An arginine projects from a helix of FliT, the flagellar biosynthesis regulatory protein from Erwiniaceae, flanked by hydrophobic side chains at the site chosen for a nanobody. All structures and binding outcomes described here were computed, and none was measured.

Target sequence: MSHLPHVFETYQHLLSLSQNMLRLANDGEWDALIATEVDYVSAVEKMALVTQKHSLSDRTLQQIRPVLRHLIDNETEVKRLLQQRQDELSRLIAGSTTQRNVLHAYGNLSGQLLMPHDHN

Starting nanobody: QVQLVESGGGLVQAGGSLRLSCAVSGRTSDIKGIGWFRQAPGKEREFVATIYESLGLILYADSVKGRFTISRDTAKNMVFLQMNSLKIEDTALYYCAVEGYGSRSGPDNDDDFDYWGQGTQVTVSS

Numbering runs sequentially along each chain, not by an antibody scheme. That arginine, FliT R69, initially paired with binder E99 and D112 in CDR3, while CDR2 lay against FliT L68 and I72. In each round, a script made swaps in the reference, the best nanobody up to that point.

## Round 1

The CDR3 swaps were Y101->P, P107->G and N109->G. Y101 had rested on FliT T76, while the other two had no lasting contact. Together they were predicted to stabilize the complex, and the variant became the reference. P101 made no steady contact, and G107 and G109 only grazed FliT R69 and R65, respectively. A change in loop shape may have helped more than any direct contact.

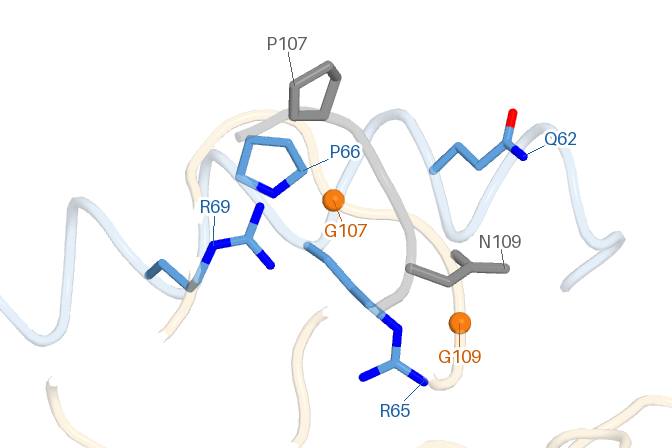
N109->G and P107->G near FliT R65 and R69, with old side chains gray, new ones orange and target residues blue. The close-ups each come from a single predicted structure, whose polar contacts are dashed; the description keeps to bonds found in a majority of the models.

## Round 2

E99->M replaced a salt bridge partner of FliT R69, and D110->G changed a residue with no steady contact. The pair was predicted to stabilize the complex and was carried forward. M99 lay against both FliT R69 and I72, and the pose shifted, bringing binder L55 onto FliT V44. Methionine plausibly suited the nonpolar surface of the isoleucine and the arginine's stem, although D110->G may have contributed.

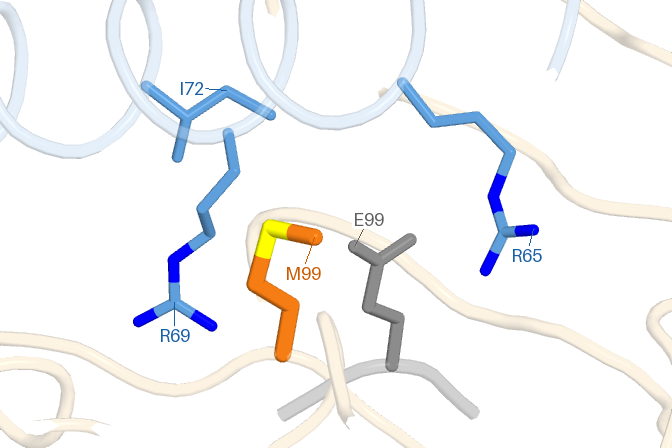
E99->M with FliT R65, R69 and I72.

## Round 3

Y52->V, L57->M and M99->F altered residues that had covered FliT L68 and I72 (Y52), A48, T51 and L68 (L57), and R69 and I72 (M99). The combination was predicted to destabilize the complex severely. No reliable pose emerged, so the cause was uncertain; valine may have been too small to replace the tyrosine ring, or phenylalanine too rigid to replace methionine.

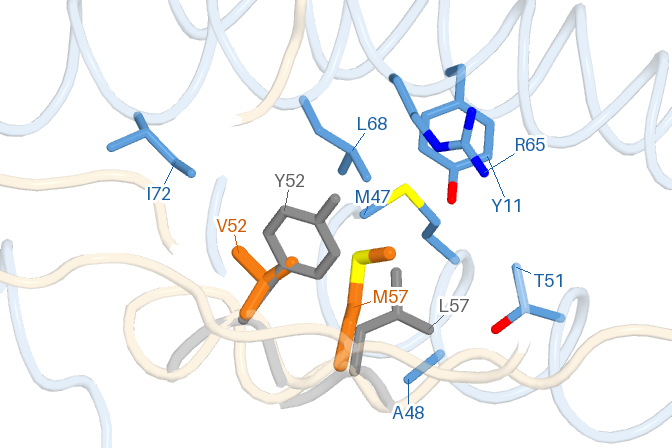
L57->M and Y52->V with FliT M47, A48, T51, L68 and I72.

## Round 4

The swaps were G33->A, M99->Q and R104->E. G33 had no steady contact, M99 touched FliT R69 and I72, and R104 formed a salt bridge with FliT D73 while lying close to the like-charged R69. The set was predicted to destabilize the complex. Q99 kept R69 but lost I72, and neither A33 nor E104 engaged the target. Reduced hydrophobic cover of I72 was one possible cause.

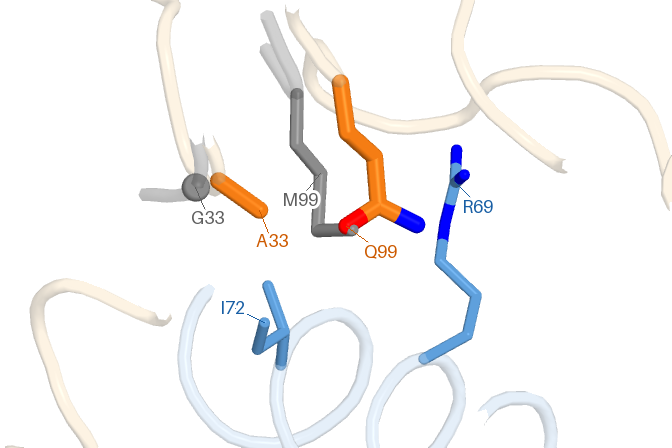
M99->Q and G33->A with FliT R69 and I72.

## Round 5

L55->M changed the CDR2 leucine nestled among FliT V44, M47, L68 and I72, and D114->E lengthened a salt bridge partner of FliT R69. Strong destabilization was predicted, and the nanobody could not be placed with confidence. Both swaps were chemically conservative, suggesting that exact shape mattered at one position or both.

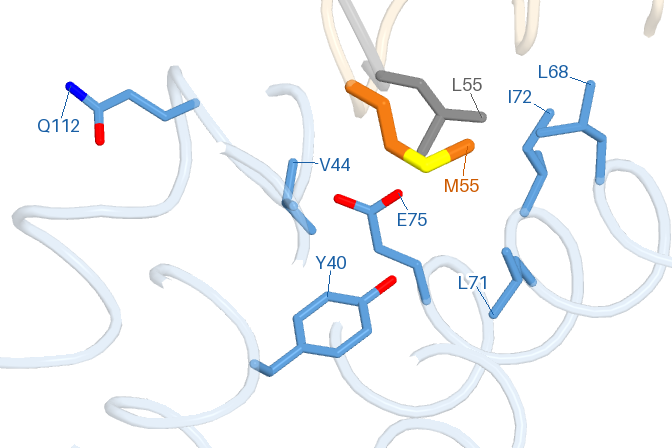
L55->M with FliT V44, L68, I72 and their neighbours.

## Round 6

L55->F replaced the same leucine, alongside G56->H at a glycine that had brushed FliT A48 and Q52. These swaps were predicted to destabilize the complex greatly. No dependable pose was found. Two adjacent rings may have crowded the tip of CDR2, or the turn may have needed glycine's flexibility.

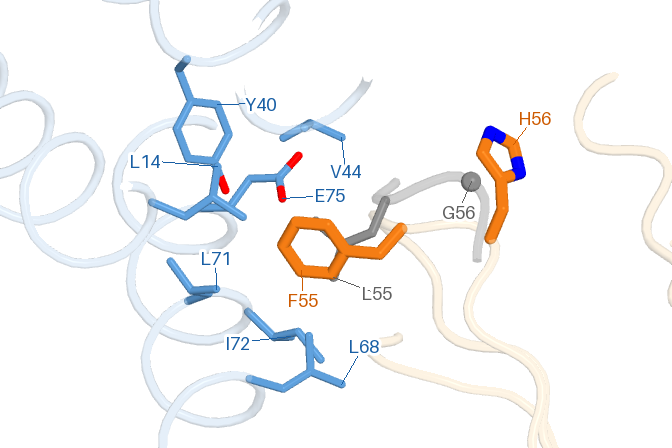
L55->F and G56->H with FliT Y40, V44, L68 and I72.

## Round 7

G100->V changed a residue that had skimmed FliT R69, and R104->E again reversed the charge beside FliT R69 and D73. This pair was predicted to stabilize the complex and gave the new reference. V100 still only skimmed R69 and E104 had no steady contact, but binder P101 now rested on FliT T76. Valine may have stiffened the loop, and removing R104 may have relieved repulsion from R69. Because R104->E also appeared in round 4, the loss there more likely came from its companions.

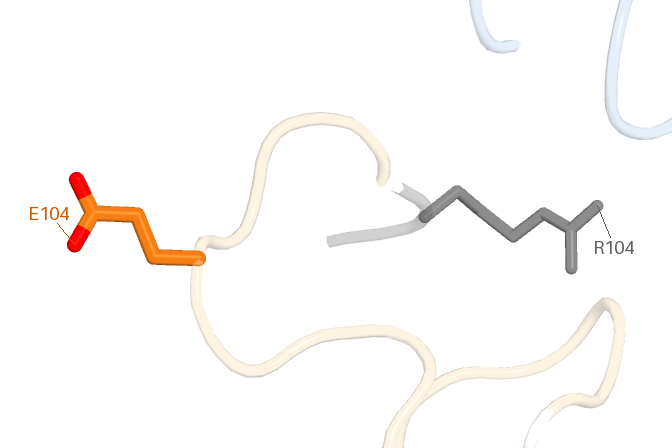
R104->E, with the old binder laid onto the new pose and no target residue close enough to be drawn.

## Round 8

M99->S shortened the side chain spanning FliT R69 and I72, and F113->D replaced a ring in marginal contact with R69. The swaps were predicted to destabilize the complex substantially. S99 hardly reached R69 and lost I72, while D113 made no steady contact. Serine probably left the hydrophobic surface uncovered, and losing the phenylalanine may also have unsettled CDR3.

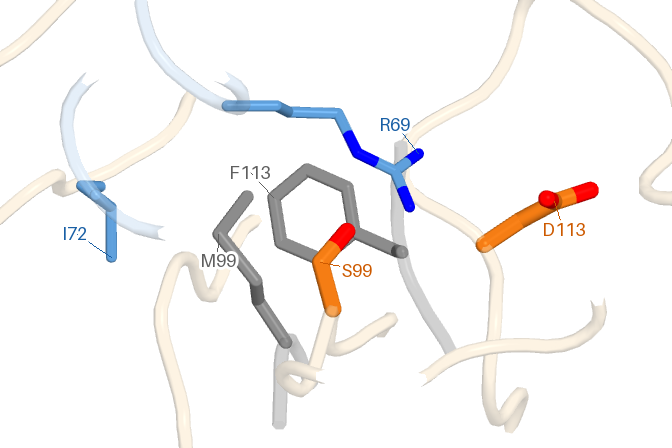
M99->S and F113->D with FliT R69 and I72.

## Round 9

L57->I, L59->Q and D114->E were combined. L57 had touched FliT M47, A48, T51 and L68, L59 had touched FliT L61, and D114 had paired with FliT R69. The prediction was a less stable complex. Q59 and E114 kept their partners, but I57 lost T51 and L68, and binder F37 and D112 lost their packing and salt bridge, respectively, with FliT R65. Isoleucine's earlier branch point may have fitted this surface less well.

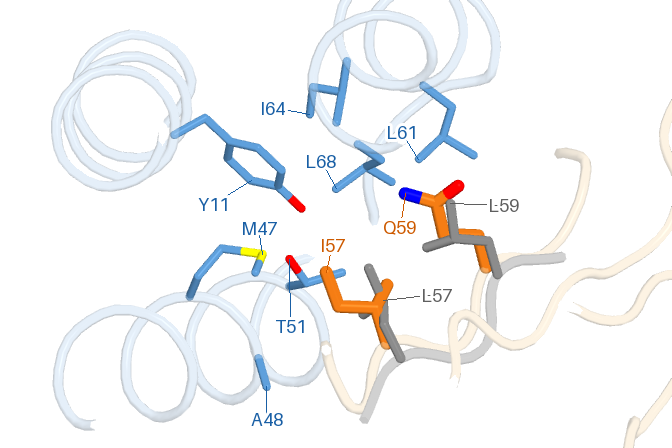
L57->I and L59->Q with FliT M47, A48, T51, L61 and L68.

## Round 10

L55->F, P101->Y and D112->Y placed aromatic rings at three sites. L55 had occupied the patch around FliT V44 and L68, P101 had rested on FliT D73 and T76, and D112 had bridged to FliT R65 and touched R69. They were predicted to destabilize the complex sharply. F55 additionally reached FliT L71, Y101 hydrogen bonded to FliT E77, and Y112 reached FliT P66. However, the R65 salt bridge disappeared, as did the hydrogen bond from binder S54 to FliT E75. The added bulk apparently did not compensate for these polar interactions.

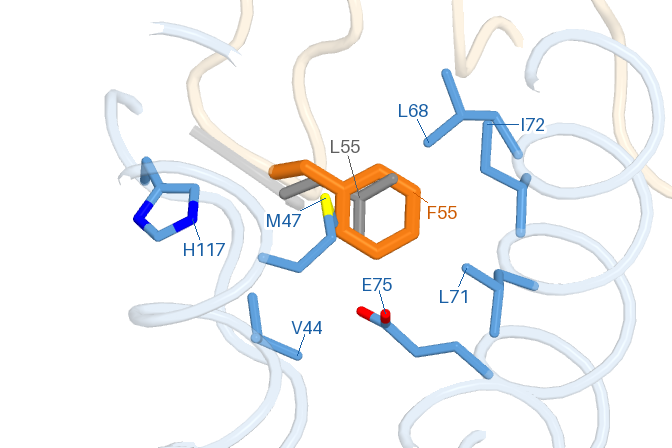
L55->F with FliT V44, M47, L68, L71 and I72.

## Round 11

The swaps were E53->W, M99->E and P101->G. E53 had no steady contact, M99 lay on FliT R69 and I72, and P101 on FliT D73 and T76. A large loss of stability was predicted. E99 regained its salt bridge and still touched I72, but G101 made only glancing contacts, as did W53 with FliT H117 and D118. Binder S54 lost FliT E75, and binder L55 lost FliT V44. A looser CDR3 or a displaced CDR2 could have been responsible.

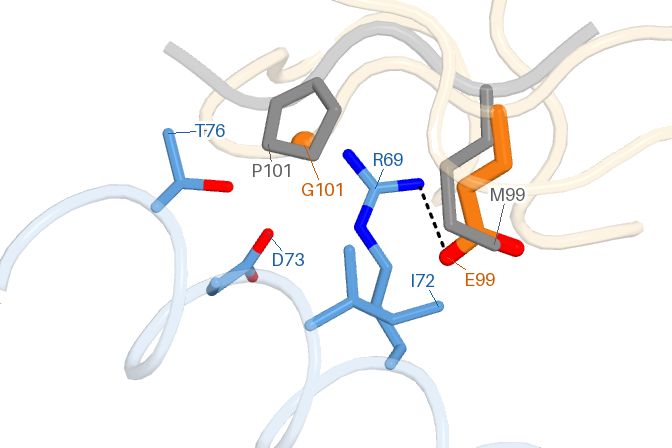
P101->G and M99->E with FliT R69, I72, D73 and T76.

## Round 12

K32->T shortened a CDR1 residue lying on FliT I72, and G109->D added a charge at a position without steady contact. Predicted stability was essentially unchanged, and the reference was retained. T32 still touched I72 and D109 stayed clear of the target, suggesting that the lysine's charge was dispensable.

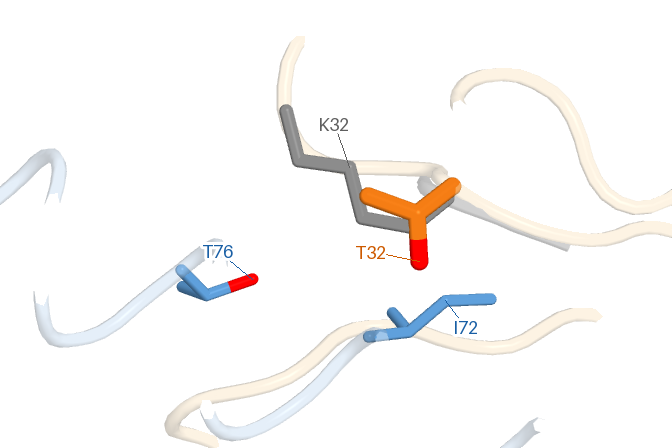
K32->T with FliT I72 and T76.

## Round 13

K32->R changed that same neighbour of FliT I72, and P101->E replaced the proline on FliT D73 and T76. The pair was predicted to destabilize the complex. R32 kept I72 but approached the positive FliT K79, while E101 kept T76 and lost the negative D73. Either swap could have introduced charge repulsion.

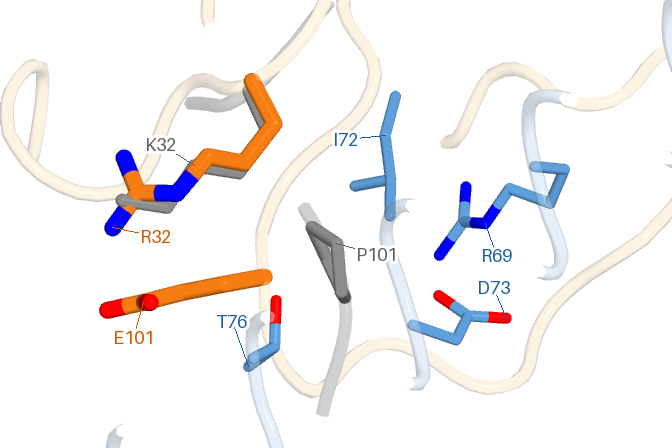
P101->E and K32->R with FliT I72, D73 and T76.

## Round 14

Y52->D removed the ring covering FliT L68 and I72, and S54->Y replaced the serine hydrogen bonded to FliT E75. The complex was predicted to be heavily destabilized, and no credible pose remained. A carboxylate would be poorly suited to those hydrophobic residues, and tyrosine may have been too large for the serine's place.

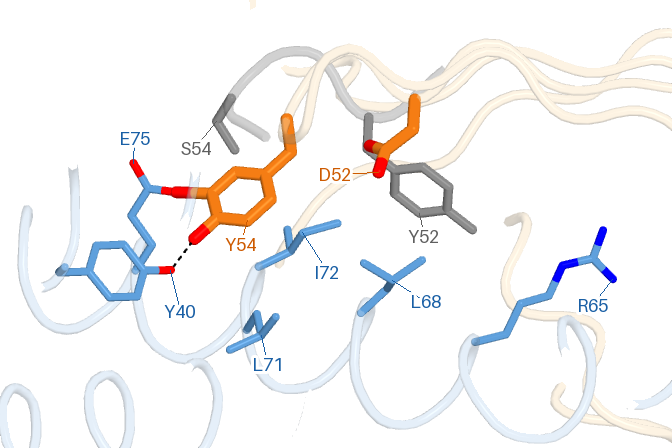
S54->Y and Y52->D with FliT L68, I72 and E75.

## Round 15

K32->T, at the contact with FliT I72, was paired with E53->D, at a residue lacking steady contact. The swaps were predicted to leave stability about the same, so the reference stood. T32 again touched I72, and D53 did not engage the target. Both positions appeared to tolerate these shorter side chains.

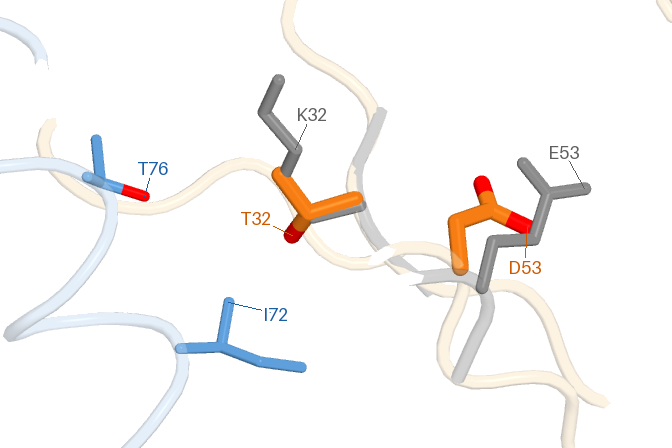
K32->T and E53->D with FliT I72 and T76.

## Round 16

P101->D replaced the proline against FliT D73 and T76, and D114->W removed a salt bridge to FliT R69. They were predicted to destabilize the complex markedly. D101 only grazed T76, W114 only grazed FliT R65, and binder M99 came away from R69. Removing an acid beside the arginine while adding one near D73 probably worked against the target's charge pattern.

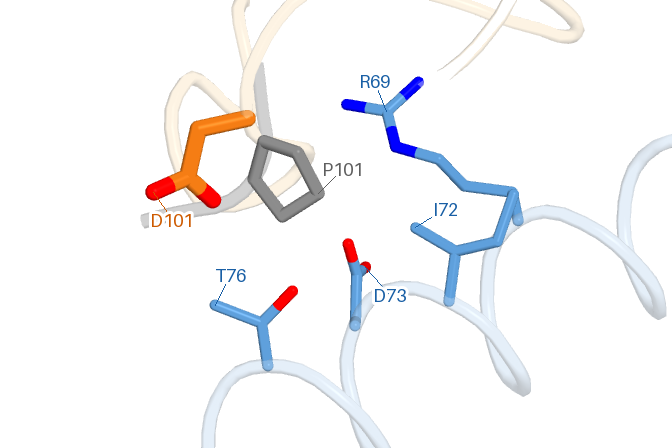
P101->D with FliT R69, I72, D73 and T76.

## Round 17

M99->E and P101->Y restored the starting residues at the positions touching FliT R69 and I72, and D73 and T76, respectively. This reversion was predicted to destabilize the complex greatly. E99 formed a salt bridge with R69 but lost I72, and Y101 lay on I72 and T76. Binder D114 lost its salt bridge to R69, and binder D112 its backbone hydrogen bond there. E99 may have merely competed for an arginine that was already paired.

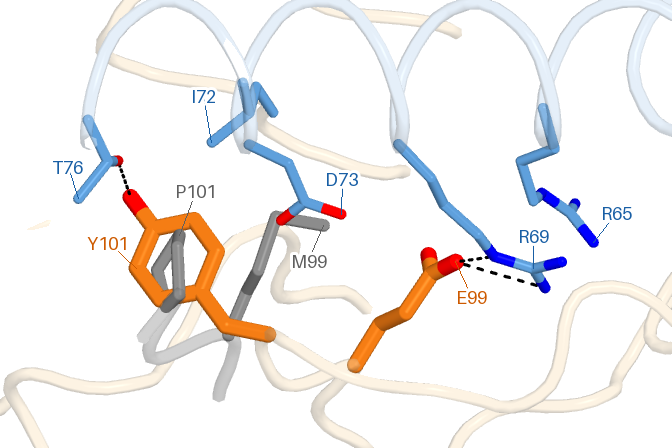
P101->Y and M99->E with FliT R69, I72, D73 and T76.

## Round 18

L57->M changed the leucine on FliT M47, A48, T51 and L68, and V100->Y enlarged a residue at the edge of FliT R69. The two were predicted to destabilize the complex. M57 kept the leucine's partners and Y100 gained a backbone hydrogen bond to R69, so the contacts did not explain the loss.

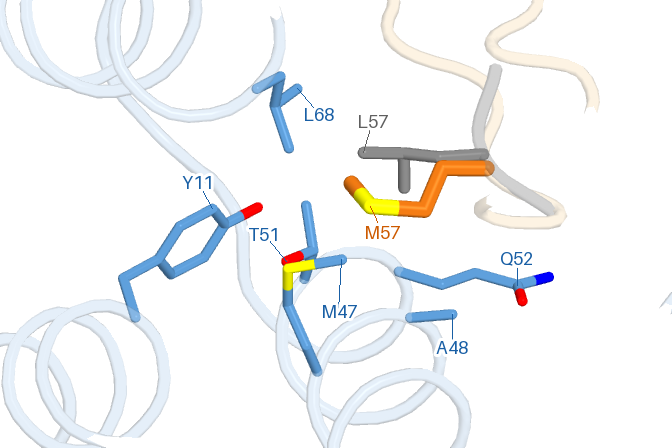
L57->M with FliT M47, A48, T51 and L68.

## What the predictions favored

The best design was the round 7 reference, carrying E99->M, G100->V, Y101->P, R104->E, P107->G, N109->G and D110->G. It had a confidently modelled interface and was predicted to form a far more stable complex than the starting nanobody.

Final nanobody: QVQLVESGGGLVQAGGSLRLSCAVSGRTSDIKGIGWFRQAPGKEREFVATIYESLGLILYADSVKGRFTISRDTAKNMVFLQMNSLKIEDTALYYCAVMVPGSESGGDGGDDFDYWGQGTQVTVSS

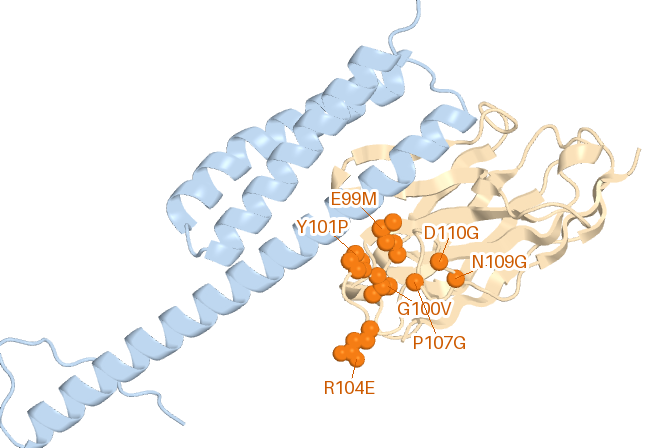
The final complex, with FliT pale blue, the nanobody pale orange and side chains that differ from the start as orange spheres.

No swap was tested alone, so individual preferences remained inferences. The predictions favored a closely fitted hydrophobic CDR2, with Y52, L55 and L57 covering the FliT surface from V44 and M47 to L68 and I72, and a small S54 hydrogen bonding to FliT E75. In CDR3, they favored a flexible, nonpolar M99 across FliT R69 and I72, a compact P101 on FliT D73 and T76, and aspartates at 112 and 114 to pair with FliT R65 and R69. Framework F37 and F47 also lay against FliT R65.

Binder positions 32, 53 and 109 tolerated some change. The predictions disfavored variants that reshaped the CDR2 leucines, removed Y52, put polar residues at 99, placed acids at 101 near FliT D73, or traded the arginine-binding aspartates for aromatic rings.